# A nanobody against a pyrrolo-quinoline quinone repeat protein

The target is a pyrrolo-quinoline quinone repeat domain-containing protein from Chloroflexota, possibly one domain of it: MSGSVYIGSEDFTLRAFDSATGTPLWSYLTGGQVLGGPTATSSAVYFGSNDNNVYALDASTGANLWTVDRQRKWDTFGPENKRDYCR

The starting binder is a 126-residue nanobody: QVQLQESGGGLVQAGGSLRLSCAASERTFSIKIMGWFRQGPGKEREFAAAIYLRSGLTYYADSVKGRFTISRDNDKNTVYLQMNSLKPDDTAVYYCAASRGNVLNFRNPTARFYYWGQGTQVTVSS

Folding the sequences together gives this model.
Amino acid sequence: MSGSVYIGSEDFTLRAFDSATGTPLWSYLTGGQVLGGPTATSSAVYFGSNDNNVYALDASTGANLWTVDRQRKWDTFGPENKRDYCR
Amino acid sequence: QVQLQESGGGLVQAGGSLRLSCAASERTFSIKIMGWFRQGPGKEREFAAAIYLRSGLTYYADSVKGRFTISRDNDKNTVYLQMNSLKPDDTAVYYCAASRGNVLNFRNPTARFYYWGQGTQVTVSS
Repeated sequence: MSGSVYIGSEDFTLRAFDSATGTPLWSYLTGGQVLGGPTATSSAVYFGSNDNNVYALDASTGANLWTVDRQRKWDTFGPENKRDYCR
Repeated sequence: QVQLQESGGGLVQAGGSLRLSCAASERTFSIKIMGWFRQGPGKEREFAAAIYLRSGLTYYADSVKGRFTISRDNDKNTVYLQMNSLKPDDTAVYYCAASRGNVLNFRNPTARFYYWGQGTQVTVSS
């Protein structure tokens, strides 16, 4: 496993480290605990937070690519785009 | 608009202490990170310390860890840098900086800091 390691924390952050040295690369603060394991590609890292959002961040910089409210329902879009999905 | 005003710089002997302050002029709820950078004579501006305003999480450059403490007073929209055990190498202009984003990038620490103070000089004599 080369490149970066991504660790969620009860301190509300997702943190990235150099996998070879452990050197901190970036930190991203969410509104809630980050307890699950993130999923990463070469370009992005994806994870959930207890703030009810799913995040996608740039793998190299930690910049936000998108954020989606986890409570939004999917498969049932109507005139209003307010949806809850799994929690 | 966010305006940042530093204070507390000055001349101090090696081994001494100083406390810098940085007051933000408006809505700190849109500002998520504040930090301190420094630029010594003939050097590039470097990261010293940062704090996430909501959570209070702090980060420090290795060169200041254990000697400097960043803290916040959200009621006053102010962050502080307590600098202890000062060395001549700490001589620099110290800049307060602020970000509306949630990321600290340690490979490019200035990248997401769009608001900067004018700087305050700290001089540490032997």

The site comprises target strand residues Phe12, Thr13, Arg15 and Leu25 through Leu29, with loop residues Asp11, Pro24 and Ser60 through Asn64. Numbering is sequential along each chain and follows no antibody scheme. All structures and outcomes here are computed rather than measured. Each mutant is built on and compared with the baseline, the best design so far.

## Along the Leu25–Leu29 strand

When introduced into this binder, Tyr52 to Phe and Tyr59 to Leu greatly impair predicted binding. In CDR2, Tyr52 hydrogen-bonds to the backbone of target Ser27 and rests on Leu29, while Tyr59 also hydrogen-bonds to Ser27. The mutant cannot be placed reliably, perhaps because both hydroxyls are gone.

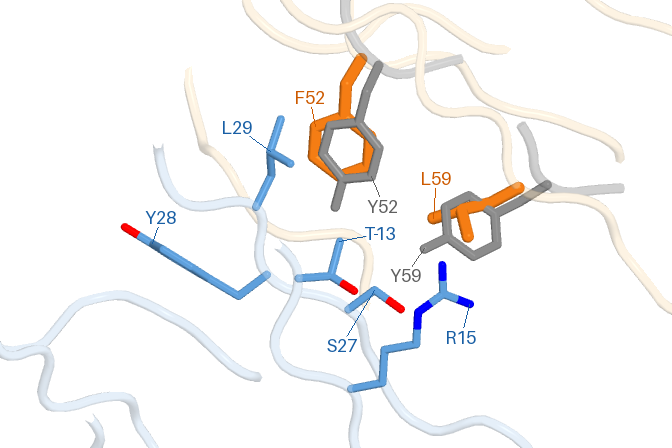
Tyr52 to Phe and Tyr59 to Leu near target Ser27 and Leu29, with old side chains gray, new ones orange and target residues blue. In every panel, a dashed line is a polar contact in that particular model; the text goes by what most predictions agree on, which may be fewer bonds.

For Phe106 to Leu, predicted binding goes down sharply. This CDR3 ring covers target Pro24, Leu25 and Trp26, and its backbone pairs with Leu25. Leucine offers less surface, which may matter in this background, but the mutant's pose is uncertain.

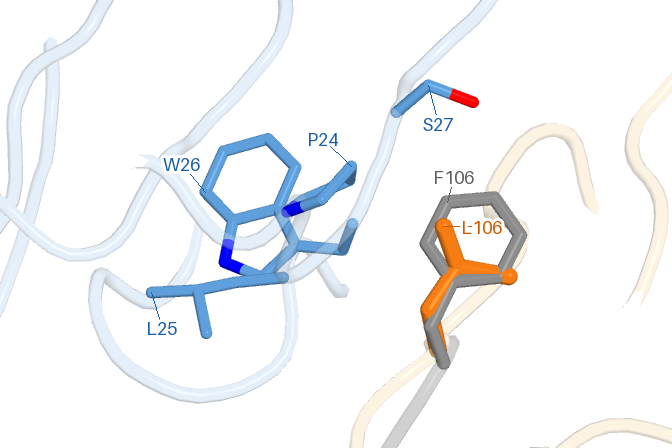
Phe106 to Leu beside target Pro24, Leu25 and Trp26.

Consider Tyr52 to Gln with Asn105 to Asp. The pair hardly changes predicted binding and is not retained. Glutamine gives up target Leu29 but hydrogen-bonds to both backbone and side chain of Ser27, suggesting that a polar group can stand in for the ring. Position 105 stays peripheral. Binder Arg54 gains target Phe12 and Leu29, and binder Ser55 takes over from Leu57 against target Asp11.

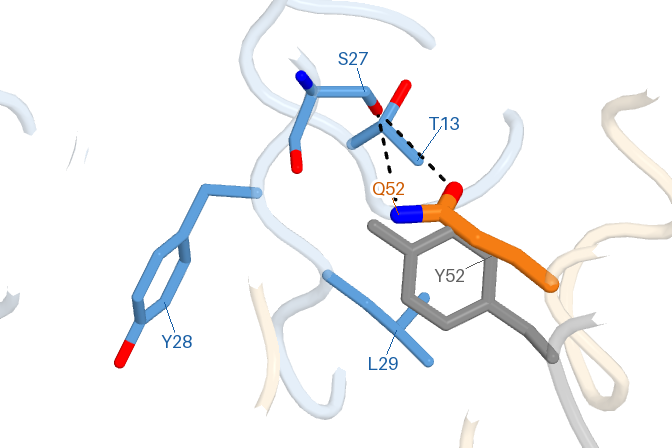
Tyr52 to Gln beside target Ser27 and Leu29.

## CDR3 and the Ser60–Asn64 loop

Introducing Asn105 to Gln has essentially no effect on predicted binding. Asparagine only grazes target Leu25, Trp26 and Thr61. The longer glutamine settles against Thr61 without evident benefit, so the baseline stands.

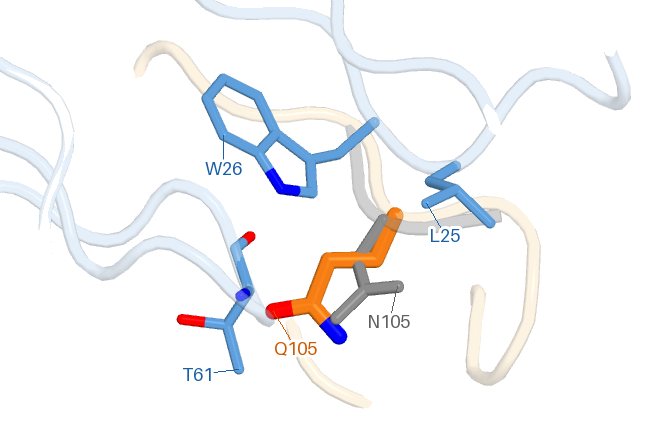
Asn105 to Gln near target Leu25, Trp26 and Thr61.

With Val103 to Tyr, predicted binding falls steeply. Valine fits against target Gly62, where the absence of a side chain allows close approach. A bulky ring plausibly lacks room, though no dependable pose confirms this.

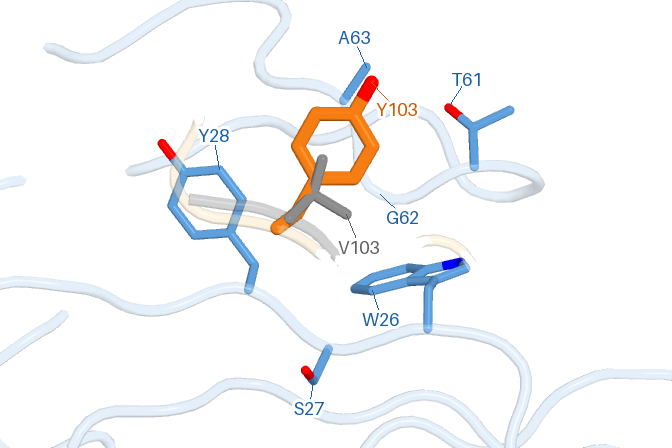
Val103 to Tyr near target Thr61, Gly62 and Ala63.

Take Tyr52 to Gln with Arg107 to Glu. They badly hurt predicted binding and leave the pose unresolved. Arg107 lies against target Leu25 and hydrogen-bonds to the Ser60 backbone, and glutamate cannot donate such a bond. Because Gln52 is tolerated alongside Asp105, suspicion falls on Glu107, which is not tested alone.

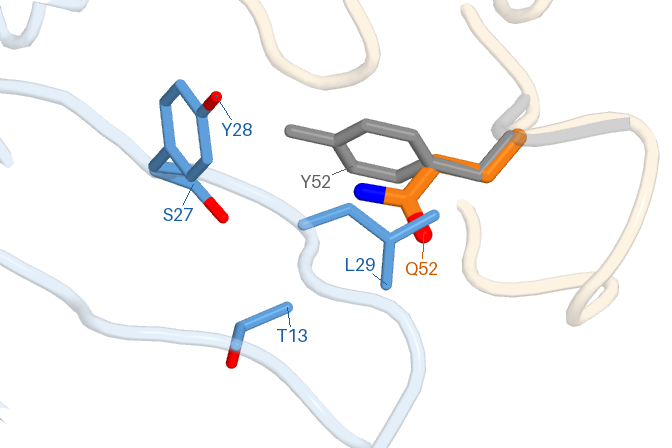
Tyr52 to Gln, laid onto the earlier design's pose, near target Ser27 and Leu29.

Introduced together, Phe106 to Gln and Arg107 to Phe severely impair predicted binding. Both original residues touch target Leu25. One replacement makes a nonpolar contact polar, and the other removes the likely donor to target Ser60. Either could explain why no reliable pose emerges.

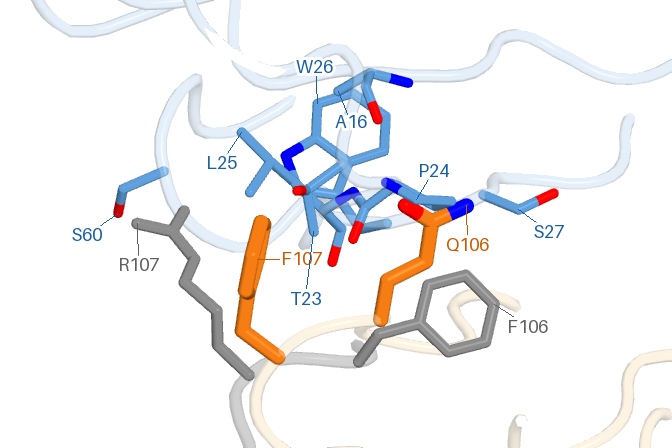
Phe106 to Gln and Arg107 to Phe, laid onto the earlier design's pose, near target Leu25, Trp26 and Ser60.

For Thr28 to Asp with Arg112 to Ser, predicted binding stays about level. Binder position 28 has no steady contact either way, and serine loses arginine's faint touch on target Ala63. Binder Asn102 gains a hydrogen bond to target Tyr28, but the starting design remains the baseline.

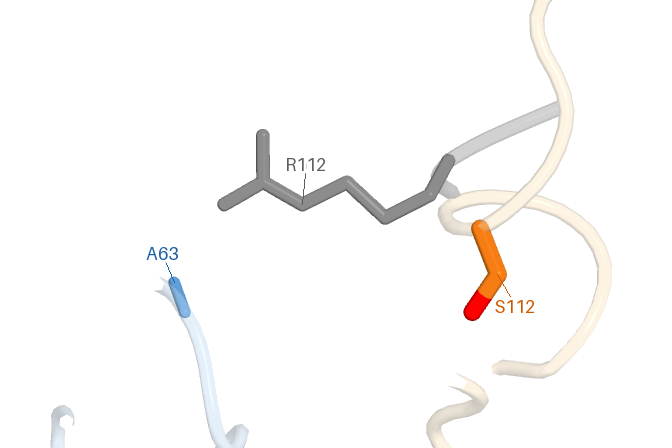
Arg112 to Ser near target Ala63.

## The backbone pairing and its surroundings

Consider Ser55 to Gly with Phe106 to Leu. The pair helps predicted binding and becomes the baseline. Leu106 keeps target Pro24 and Leu25, including the backbone bond, but loses Trp26. Gly55 gives up a marginal contact with target Leu29. Binder Lys32, Tyr52 and Arg54 gain packing against target Leu29, Ser27 and Phe12 respectively, while binder Leu57 leaves target Asp11.

Since Leu106 alone is strongly unfavorable, Gly55 makes the difference in this combination. Glycine's backbone freedom may let CDR2 settle more closely.

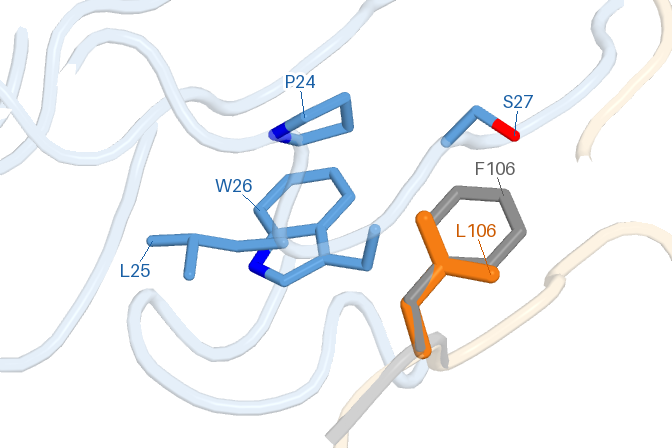
Phe106 to Leu beside target Pro24, Leu25 and Trp26.

In this new baseline, Leu104 to Ala and Leu106 to Val greatly impair predicted binding. The leucines form backbone hydrogen bonds with target Ser27 and Leu25 respectively. Shorter side chains could in principle keep these bonds, so the uncertain pose suggests lost packing or an altered loop shape.

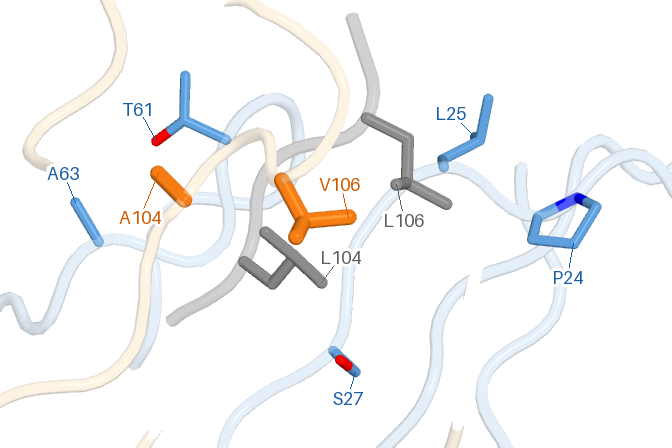
Leu104 to Ala and Leu106 to Val, laid onto the earlier design's pose, near target Pro24, Leu25 and Ser27.

With Val103 to Thr and Thr110 to Glu, predicted binding goes up, and both are carried forward. Threonine has nearly valine's shape, so it preserves the fit against target Gly62 while adding a hydrogen bond to that residue's backbone. Position 110 has no steady contact before or after. Thr103 is thus the likelier contributor, although the pair is not separated.

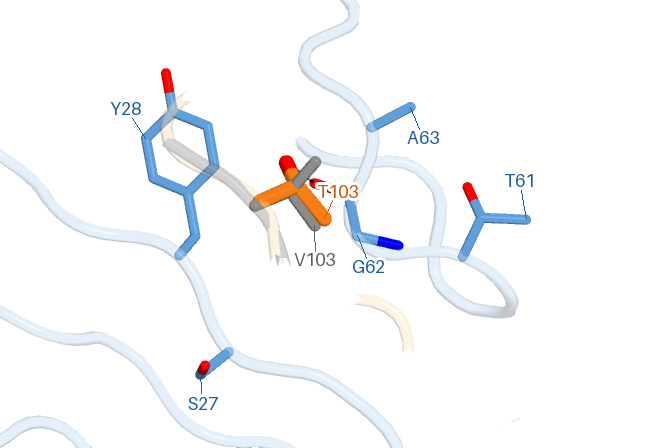
Val103 to Thr near target Thr61, Gly62 and Ala63.

Take Asn102 to Ile with Leu104 to Val. They badly hurt predicted binding, leaving no trustworthy pose. Asn102 lies against target Tyr28 and Leu29, hydrogen-bonding to the former and pairing backbones with the latter, while Leu104 pairs with target Ser27. Losing the amide, or adding branching next to the backbone, may disturb this arrangement.

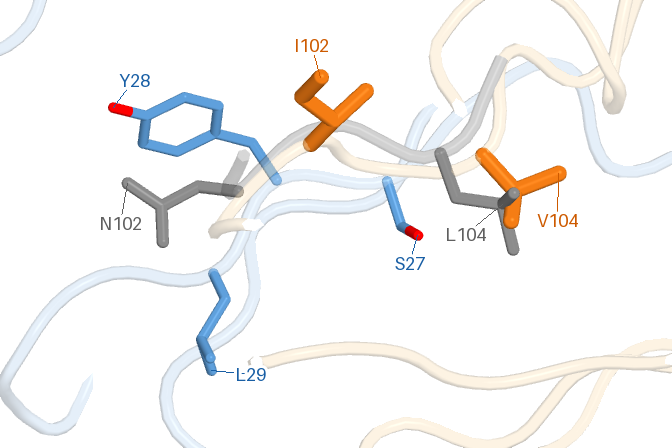
Asn102 to Ile and Leu104 to Val, laid onto the earlier design's pose, near target Ser27, Tyr28 and Leu29.

## CDR1, CDR2 and the rim of the site

Introducing Thr28 to Pro has little effect on predicted binding, and it is not kept. Neither residue steadily touches the target from this CDR1 position.

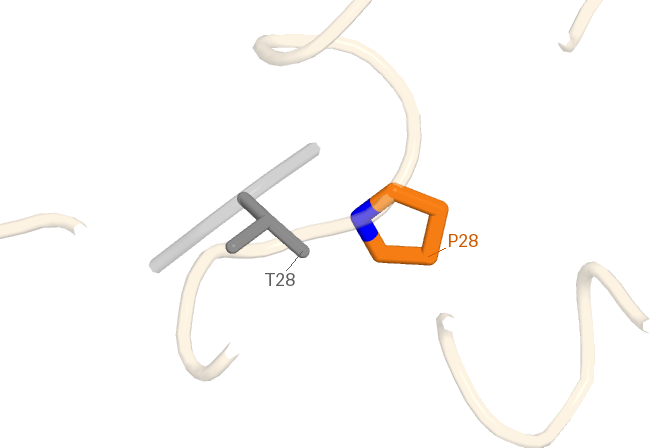
Thr28 to Pro, with the old binder laid onto the new pose and no target residue close enough to draw.

For Arg54 to Phe with Leu104 to Tyr, predicted binding drops sharply. Phe54 keeps target Phe12 and Leu29 and adds Gly31, Tyr104 retains its backbone bond, and binder Leu106 reaches target Trp26. However, binder Lys32, Tyr52 and Leu57 lose their packing against target Leu29, Ser27 and Arg15 respectively. The rings may win local contacts at the expense of the wider fit.

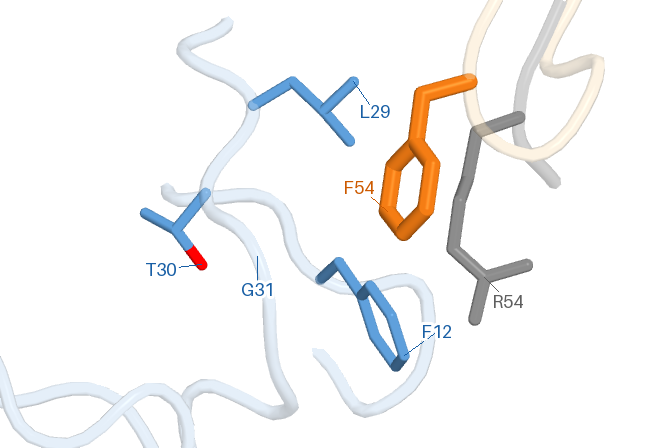
Arg54 to Phe near target Phe12, Leu29 and Gly31.

Consider Leu57 to Val with Leu104 to His. They severely hurt predicted binding, and the pose is undetermined. Leu57 spans target Thr13 and Arg15, which valine may not reach. Yet every mutant that replaces Leu104 fares far worse, hinting that its side chain supports the backbone pairing with target Ser27, though it is never changed alone.

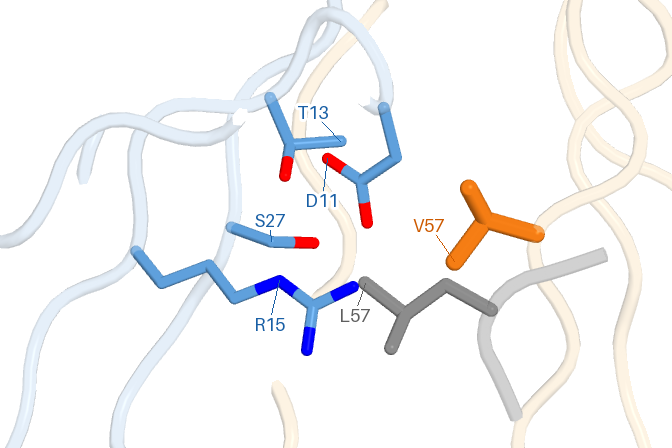
Leu57 to Val near target Asp11, Thr13 and Arg15.

When introduced into this binder, Phe29 to Gly impairs predicted binding. Neither residue has a steady target contact, but binder Lys32 loses target Leu29. The phenylalanine probably helps hold CDR1 in shape.

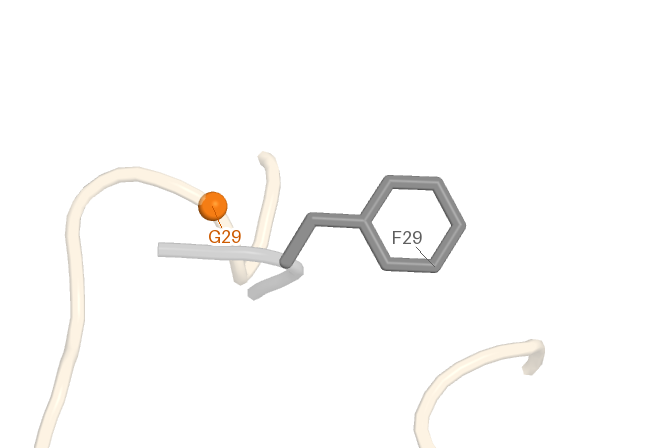
Phe29 to Gly, with no target residue close enough to draw.

With Leu57 to Ile and Tyr59 to Trp, predicted binding goes down. Ile57 trades target Thr13 and Arg15 for Asp11. Trp59 touches target Arg15 and Ser27 but loses Pro24 and the hydrogen bond to Ser27. Binder Lys32 again leaves target Leu29, and a new backbone bond between binder Arg107 and target Leu25 apparently fails to compensate.

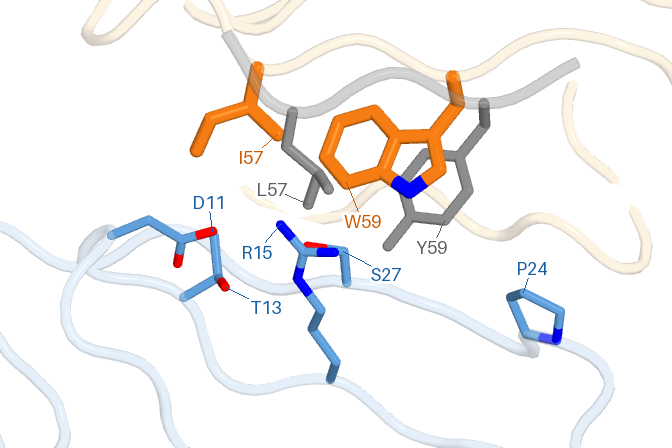
Tyr59 to Trp and Leu57 to Ile near target Asp11, Arg15, Pro24 and Ser27.

Take Arg112 to Ser on its own. It helps predicted binding and is retained. Arginine merely brushes target Thr61 and Ala63, and serine makes no steady contact, so contacts do not explain the gain. Its earlier neutral showing involves both Asp28 and a different baseline.

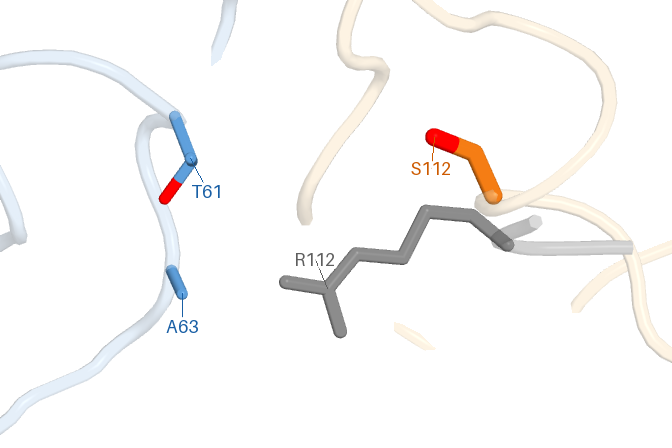
Arg112 to Ser near target Thr61 and Ala63.

## The whole interface

The best design carries Ser55 to Gly, Val103 to Thr, Phe106 to Leu, Thr110 to Glu and Arg112 to Ser. Its interface is confidently modelled, and its predicted binding is far better than the starting design's.

Its sequence is: QVQLQESGGGLVQAGGSLRLSCAASERTFSIKIMGWFRQGPGKEREFAAAIYLRGGLTYYADSVKGRFTISRDNDKNTVYLQMNSLKPDDTAVYYCAASRGNTLNLRNPEASFYYWGQGTQVTVSS

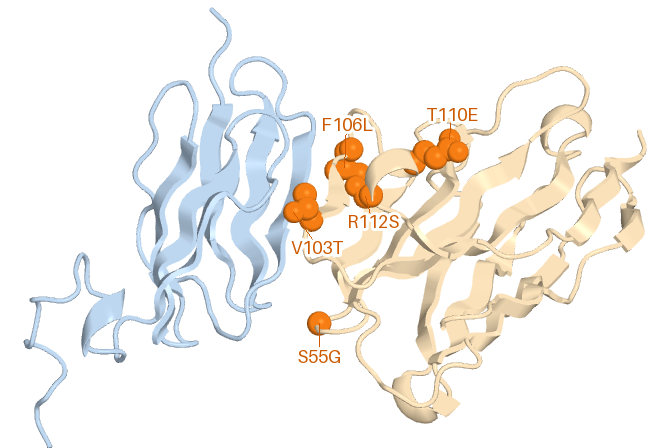
The final complex, with the target pale blue, the binder pale orange and side chains that differ from the start as orange spheres.

The predictions favor a CDR3 whose Asn102, Leu104 and Leu106 pair backbones with target Leu29, Ser27 and Leu25. Position 103 suits a compact hydroxyl-bearing residue against target Gly62, and 107 an arginine that reaches the backbone of target Ser60. Position 106 suits a hydrophobic residue, with leucine favored only alongside Gly55. In CDR2, hydrogen-bonding side chains at 52 and 59 engage target Ser27. Around them, binder Lys32, Arg54 and Leu57 cover target Leu29, Phe12, Thr13 and Arg15.

The predictions disfavor bulk at binder position 103 and glycine at 29. On the less certain evidence of paired replacements, they also disfavor stripping the hydroxyls from 52 and 59, or replacing Leu104 or Arg107.